Q: A phenylalanine on a loop of the target, a human CUB domain-containing protein, meets both chains of this antibody Fv.

The target is: PFATAPSDCGGHYTDEYGRIFNYAGPKTECVWIIELNPGEIVTVAIPDLKGFACGKEYVEVLDGPPGSESLDRICKAFSTFYYSSSNIITIKYSREPSHPPTFFEIYYFVDAWSTH

The starting antibody is: VH: QVQLVQSGAEVKKPGSSVKVSCKASGGSFRLVSISWVRQAPGQGLEYLGYIFPVFGYTNYNEKFKGRVTITADKSTSTAYMELSSLRSEDTAVYYCARTDYSRSPEYSGFEVWGQGTMVTVSS VL: DVVMTQSPLSLPVTLGQPASISCRSSQSLLDSNGNLRLNWFQQRPGQSPRRLIYKGSNRDSGVPDRFSGSGSGTDFTLKISRVEAEDVGVYYCMQFLEAPLTFGQGTKLEIK

Modelled complex:
């Protein structure tokens, strides 16, 4: 089952897998923190970011809690995956205030490498 | 060794549909996407769309709006591409191609292709 | 959509001589990690495409070392140092930065 429903600008997610939809409201920065059990590795899958306006919005994937090393900052993607070094990964969305939010779906799950 | 084995050639009438299968053999269907590409006779390669079976996620080239449906059956490691409302210009060889997202650095897009399925739409 | 443009479209080459195929994209394919989101494929007559080069310059397993890829953000080159008879076919570049994935028009390599 998916961990979240669309509508919130961010959140803290602990289910073993889930789906994150972009927030469609007035906030311009949203942060989703995925925190699995210690010893588990997070896989994040970004199938695509079709329709993103580069220069006006982006998704950023951080290897750890907010403030951690950035794995990537993107406005374009195709079947793209990221793997954390620990049990935490952070996904950020940011847009210019004048630019409406663009829909996306991002998936996460406990990495097959770390599951039992 | 992973192979993608596609269903056989088809001859179709305009206005009908075709469904091509693509079975992965010798490997798992886990953490892969299956993309579909076609090639009209004497022409180049054209992307149709893909599926990421573990999530059921699909993406389609807007050029084929509403005519392409891509599905997968994880239990048989098989992906399917259905093209409806066929026209003579849809005559082409249809290929499936696999991207494996395991942690191997050489897996970065279309590393394995099916043998192709000729679809002929009579004019 | 990202437009991929290949040149030449037809490339007759004498056996044993080098060949060079160019591919240009309408926008940068360089990601933030320095990787080129570009692959090269070979399609021999009557066969399905085969990947030769991934991420701009990395040779796939089993691809002879006479094949090499290079490039910058928008300009990419596939080189064959000494063309052999088995190299006959059509060569395609493909960007995998964003959907829809797009290919160059193809370059038909022939032995003259």

How should I read the results?

A: Every structure, and every gain, loss or tie in binding, is a computed estimate rather than a measurement. HC and LC mark the antibody's heavy and light chains, each numbered sequentially, and residues without either prefix belong to the target. Each mutant is compared with the parent sequence, the best design so far.

Q: Does HC S102Y weaken binding?

A: No, predicted binding looks unaffected. This CDR-H3 serine grazes Tyr83, whereas tyrosine reaches Ala112. Neighbouring HC Tyr101 loses contact with Phe81, possibly cancelling any benefit. The parent sequence stays.

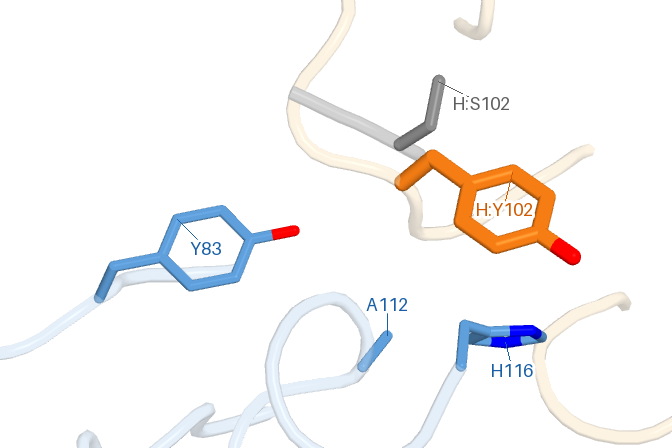
HC S102Y near Tyr83 and Ala112, with the old side chain gray, the new one orange and target residues blue. Here and below, any dashes link polar atoms that lie close in one sampled model; the text counts only contacts that most of the models share.

Q: What is the net effect of HC Y57K with HC Y101W?

A: No net effect is predicted, so neither is kept. HC Lys57 trades the tyrosine's contacts with Asp48 and target Tyr107 for a salt bridge to Glu105. HC Trp101 spreads onto Ala45, Ile46 and Pro47 but gives up hydrogen bonds to Ser79 and Tyr83. The pose shifts, and the exchanges seem to balance.

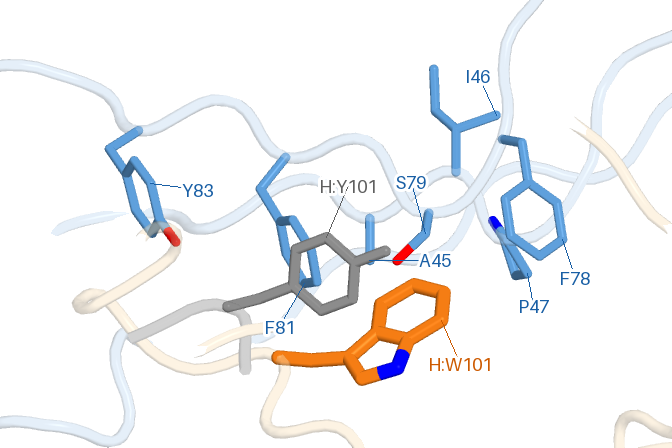
HC Y101W among Ala45, Pro47, Ser79 and Phe81.

Q: Would HC F55H, LC Q27Y and LC E98D be worth keeping?

A: No, modelled binding declines. In CDR-H2, HC Phe55 covers target Ala45, Tyr107 and Phe109, while histidine retains only target Tyr107. LC Tyr27 rests against Lys76 instead of hydrogen bonding, and LC Asp98 forms a salt bridge there. Lost hydrophobic cover is a plausible cause, though no edit is isolated.

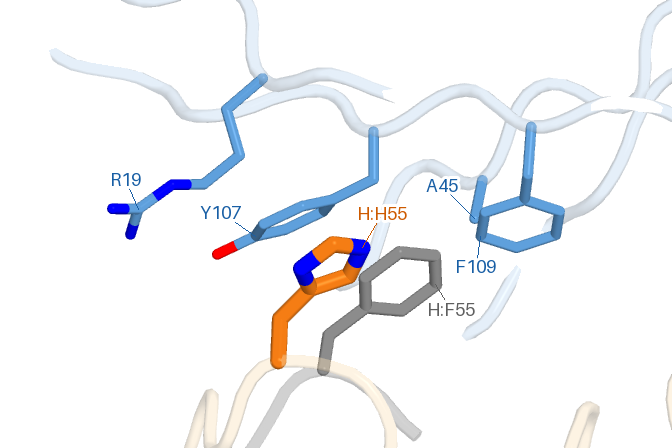
HC F55H beside target Ala45, Tyr107 and Phe109.

Q: What is the expected outcome of HC Y50S with HC Y57S?

A: Binding is likely to be severely impaired, so both are dropped. In the parent sequence, both CDR-H2 tyrosines hydrogen bond to Asp48, and between them their rings touch target Pro47, Phe78 and Tyr107. Two small serines probably remove too much at once, but the mutant cannot be placed reliably, leaving its contacts unknown.

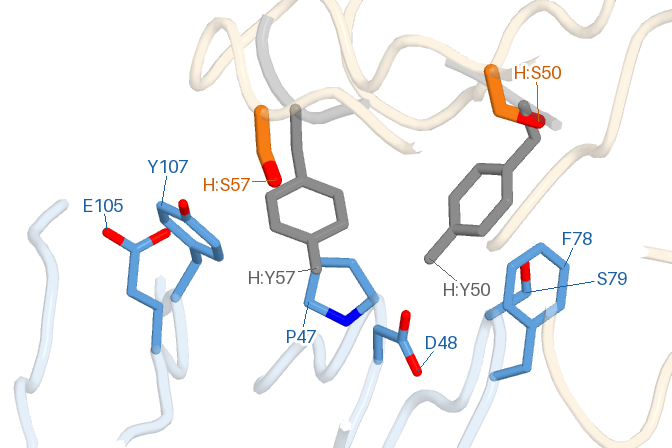
HC Y50S and HC Y57S with Pro47, Asp48 and Phe78.

Q: How does HC L31Y affect affinity?

A: Predicted affinity increases. The CDR-H1 leucine touches only Phe109. Tyrosine keeps that contact, reaches Ala112 and hydrogen bonds to the Val110 backbone. A ring with a polar tip appears to suit this spot, where hydrophobic surface borders accessible backbone. The edit joins the parent sequence.

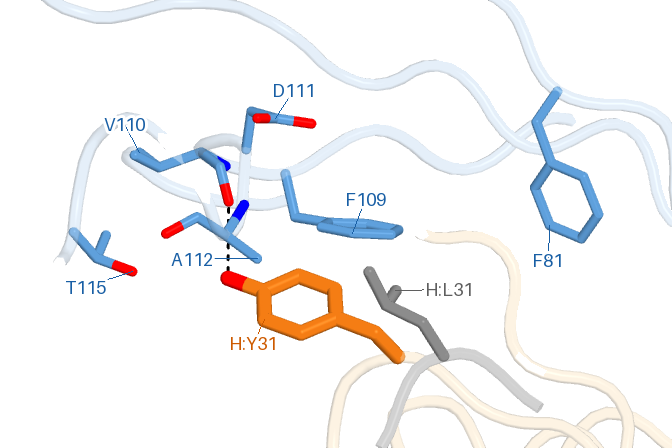
HC L31Y next to Phe109, Val110 and Ala112.

Q: Do HC F55M, HC T99Q and LC F96Y weaken binding?

A: Yes, they are predicted to, and none is kept. HC Met55 touches target Ala45 and Tyr107 but loses Phe2 and Phe109. HC Gln99 and LC Tyr96 only skim Ser79 and Phe78 respectively, like their predecessors. That makes the missing aromatic ring the likeliest cause, without proving it.

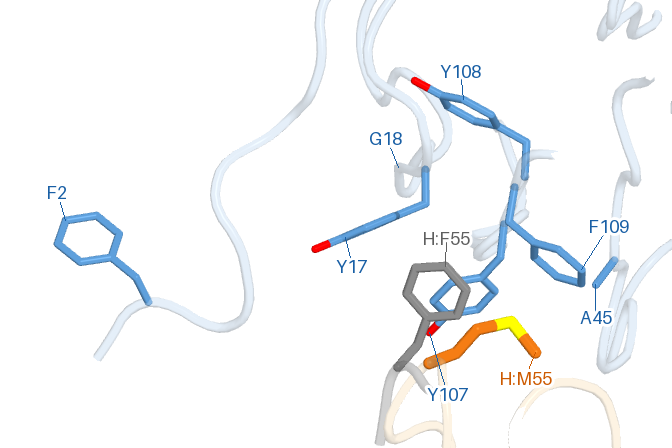
HC F55M amid target Phe2, Ala45, Tyr107 and Phe109.

Q: What is the net effect of HC G56D with LC N33R?

A: A net gain in computed binding, and both enter the parent sequence. In CDR-L1, LC Asn33 hydrogen bonds to Asp72. The longer, positive arginine makes a salt bridge with it, lies against Tyr82 and hydrogen bonds to the Phe81 backbone. HC position 56 has no stable contact before or after, so the arginine probably contributes more, though it is not tested alone.

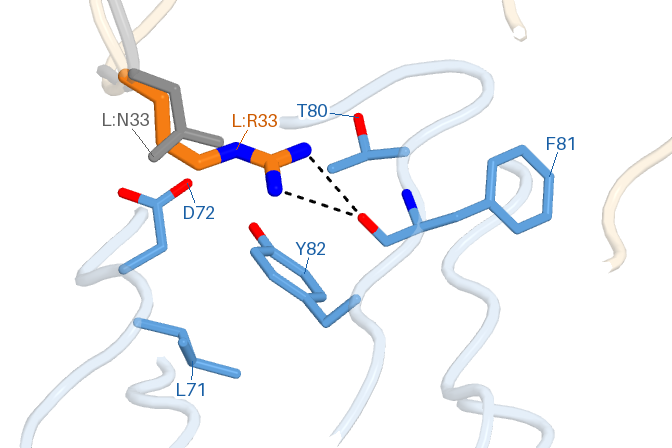
LC N33R facing Asp72, Phe81 and Tyr82.

Q: Would HC Y31L, HC Y101L and HC S104R be worth adopting?

A: Not especially; predicted binding barely changes, so they are left out. The leucines preserve hydrophobic contact with Phe109 and Phe81 but lose hydrogen bonds to Val110 and Tyr83. HC Arg104 finds no lasting partner. HC Arg30 gains hydrogen bonds to the backbone of Trp113 and Ser114, which may compensate.

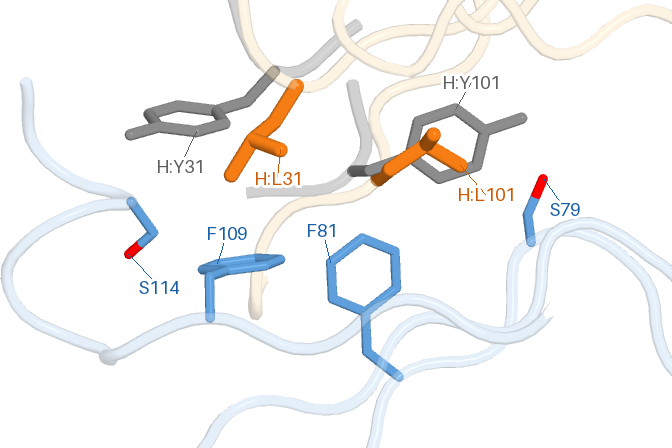
HC Y31L and HC Y101L near Phe81 and Phe109, with the old binder overlaid on the new pose.

Q: What should I expect from HC F52L, HC D100L and HC Y107S?

A: Binding is likely comparable to the parent sequence, which stays. HC Leu52 touches target Tyr107 instead of Ala45 and Pro47, and HC Ser107 gives up the tyrosine's hold on Ser79 and Phe81. HC Leu100 adds hydrophobic contact with Trp113, perhaps offsetting those losses.

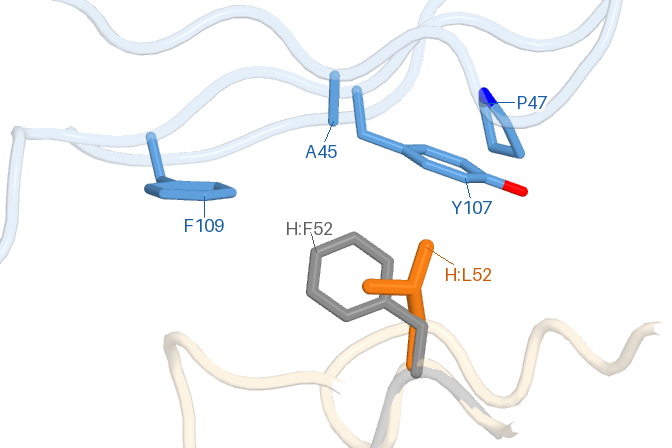
HC F52L near target Ala45, Pro47 and Tyr107.

Q: How do HC Y31K, HC S102D and LC F96L affect affinity?

A: They have no discernible effect on modelled affinity and are set aside. HC Lys31 stays against Phe109, exchanging Val110 and Ala112 for Trp113 and a salt bridge to Asp111, apparently a fair trade. HC Asp102 keeps a hydrogen bond to Tyr83 through its backbone, and LC position 96 still only brushes Phe78.

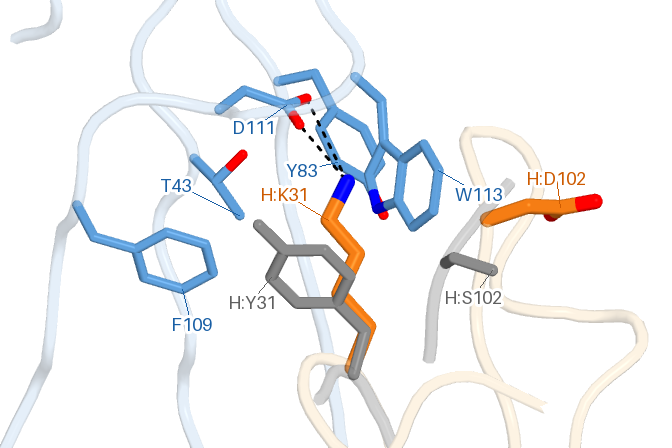
HC Y31K and HC S102D with Tyr83, Phe109 and Asp111, the old binder superimposed on the new pose.

Q: Do HC F55N and HC Y57I weaken binding?

A: Yes, predicted binding falls, and the parent sequence is retained. HC Ile57 maintains contact with target Pro47 and Tyr107, but the small, polar HC Asn55 loses Tyr17 and Phe109. Losing Phe109 is common to all three replacements of HC Phe55, suggesting its ring matters, although each comes with other edits.

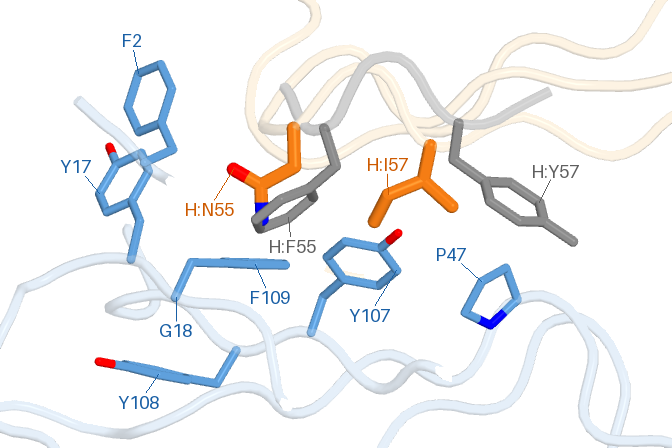
HC F55N and HC Y57I beside target Tyr17, Pro47, Tyr107 and Phe109.

Q: What is the net effect of HC Y107S, LC F96D and LC A99G?

A: No net effect is computed, so none is carried forward. HC Ser107 lets go of Ser79 and Phe81, LC Gly99 largely loses the alanine's contact with Phe78, and LC Asp96 stays at that ring's fringe. New CDR-H1 contacts with Val110, Asp111 and Ala112 may make up the difference.

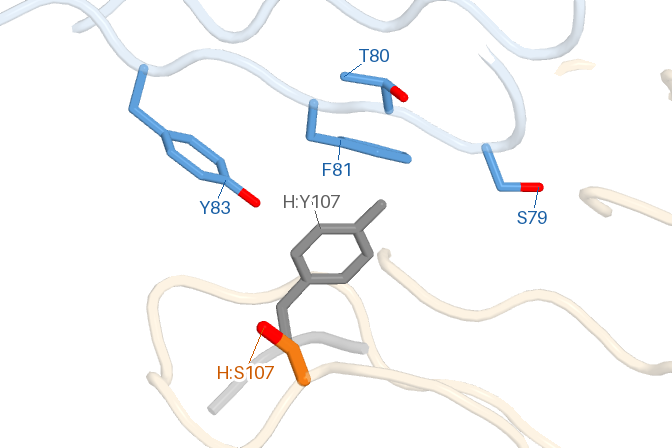
HC Y107S near Ser79, Phe81 and Tyr83.

Q: Would HC V54Y, HC E106G and HC Y107S be worth keeping?

A: Yes, predicted binding improves, and all three join the parent sequence. HC Val54 hardly reaches Tyr17, whereas tyrosine settles against Phe109. HC position 106 has no stable contact either way, and HC Ser107 only grazes Ser79. CDR-H1 again gains contacts from Val110 to Ala112. Since both earlier mutants containing HC Y107S come out level, the added ring or a more flexible CDR-H3 may explain the gain.

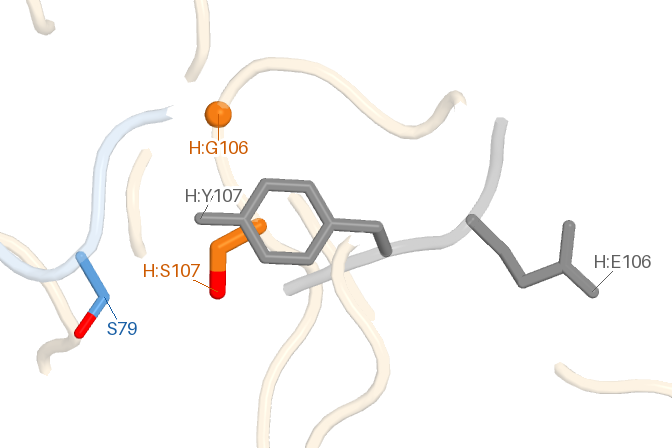
HC Y107S and HC E106G near Ser79, with the old binder overlaid on the new pose.

Q: What is the expected outcome of HC F52M, HC S104E and LC G56A?

A: Binding is likely impaired, so they are dropped. HC Met52 keeps Pro47 and Phe81 but loses Ser79, and HC Arg30 releases Val110 and Ala112. HC Glu104 scarcely meets Tyr83 and LC Ala56 has no lasting contact, which points tentatively to the methionine.

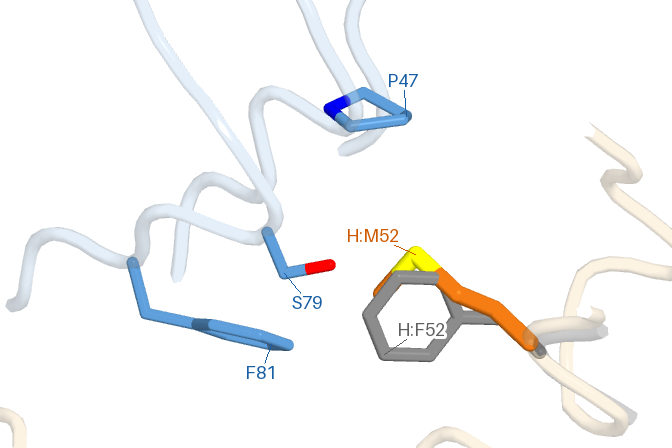
HC F52M against Pro47, Ser79 and Phe81.

Q: How do HC Y31M, HC Y50S and HC S102M affect affinity?

A: Computed affinity shows no discernible change, and the parent sequence stands. HC Met31 keeps only Phe109, and HC Ser50 loses hydrogen bonds to Pro47 and Ser79. HC Met102 leans on Trp113 and bonds to Tyr83 through its backbone. The contacts do not fully explain why so much loss is tolerated.

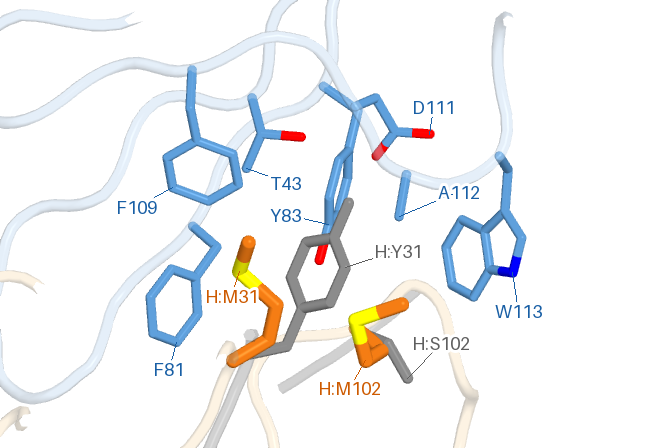
HC Y31M and HC S102M with Tyr83, Phe109 and Trp113.

Q: Does HC F52M alone weaken binding?

A: Yes, it is predicted to, and it is not kept. Methionine holds Pro47 but loses Ser79 and Phe81, while CDR-H1 loses hydrogen bonds to Val110 and Asp111. A flexible chain may fill this space less well than the rigid ring, although leucine is tolerated alongside other edits in an earlier parent sequence.

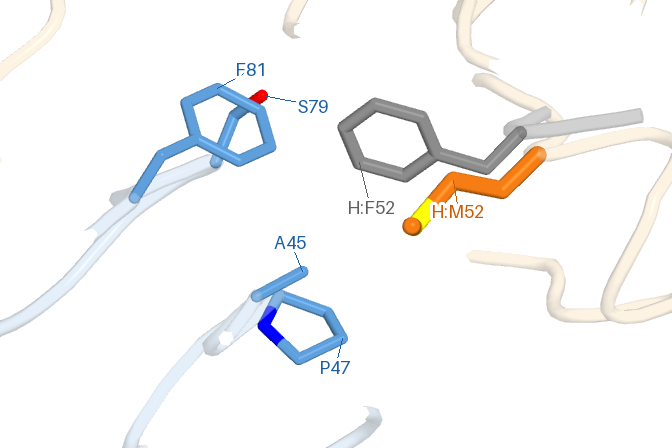
HC F52M near Ala45, Pro47, Ser79 and Phe81.

Q: Which design is best overall?

A: The one carrying HC L31Y, V54Y, G56D, E106G and Y107S, plus LC N33R. It is predicted to bind far better than the starting antibody, with a confidently modelled interface.

Its sequence is: VH: QVQLVQSGAEVKKPGSSVKVSCKASGGSFRYVSISWVRQAPGQGLEYLGYIFPYFDYTNYNEKFKGRVTITADKSTSTAYMELSSLRSEDTAVYYCARTDYSRSPGSSGFEVWGQGTMVTVSS VL: DVVMTQSPLSLPVTLGQPASISCRSSQSLLDSRGNLRLNWFQQRPGQSPRRLIYKGSNRDSGVPDRFSGSGSGTDFTLKISRVEAEDVGVYYCMQFLEAPLTFGQGTKLEIK

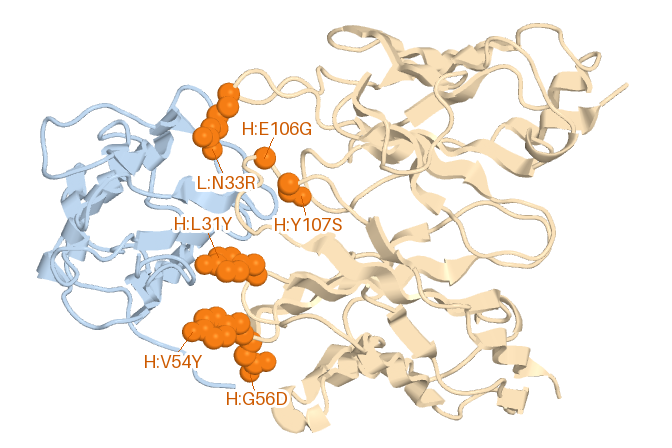
The final complex, with the target pale blue, the binder pale orange and side chains that differ from the start as orange spheres.

Q: What does this target want from a binder?

A: The predictions favor aromatic side chains over the hydrophobic surface formed by target Ala45, Pro47, Phe81, Tyr107 and Phe109. Single edits support tyrosine at HC 31 and phenylalanine at HC 52, while combined edits point to HC Phe55 and HC Tyr54. They also appear to favor a long, positive side chain at LC 33, opposite Asp72. The loop phenylalanine, Phe78, nestles between HC Tyr50 and nonpolar CDR-L3 residues.

They disfavor methionine at HC 52, replacing HC Phe55 with polar or flexible residues, and especially shrinking HC Tyr50 and HC Tyr57 to serine together, though each can be replaced in other combinations. HC 31 and much of CDR-H3 are more forgiving, but a new contact there often comes with a loss elsewhere and no predicted gain.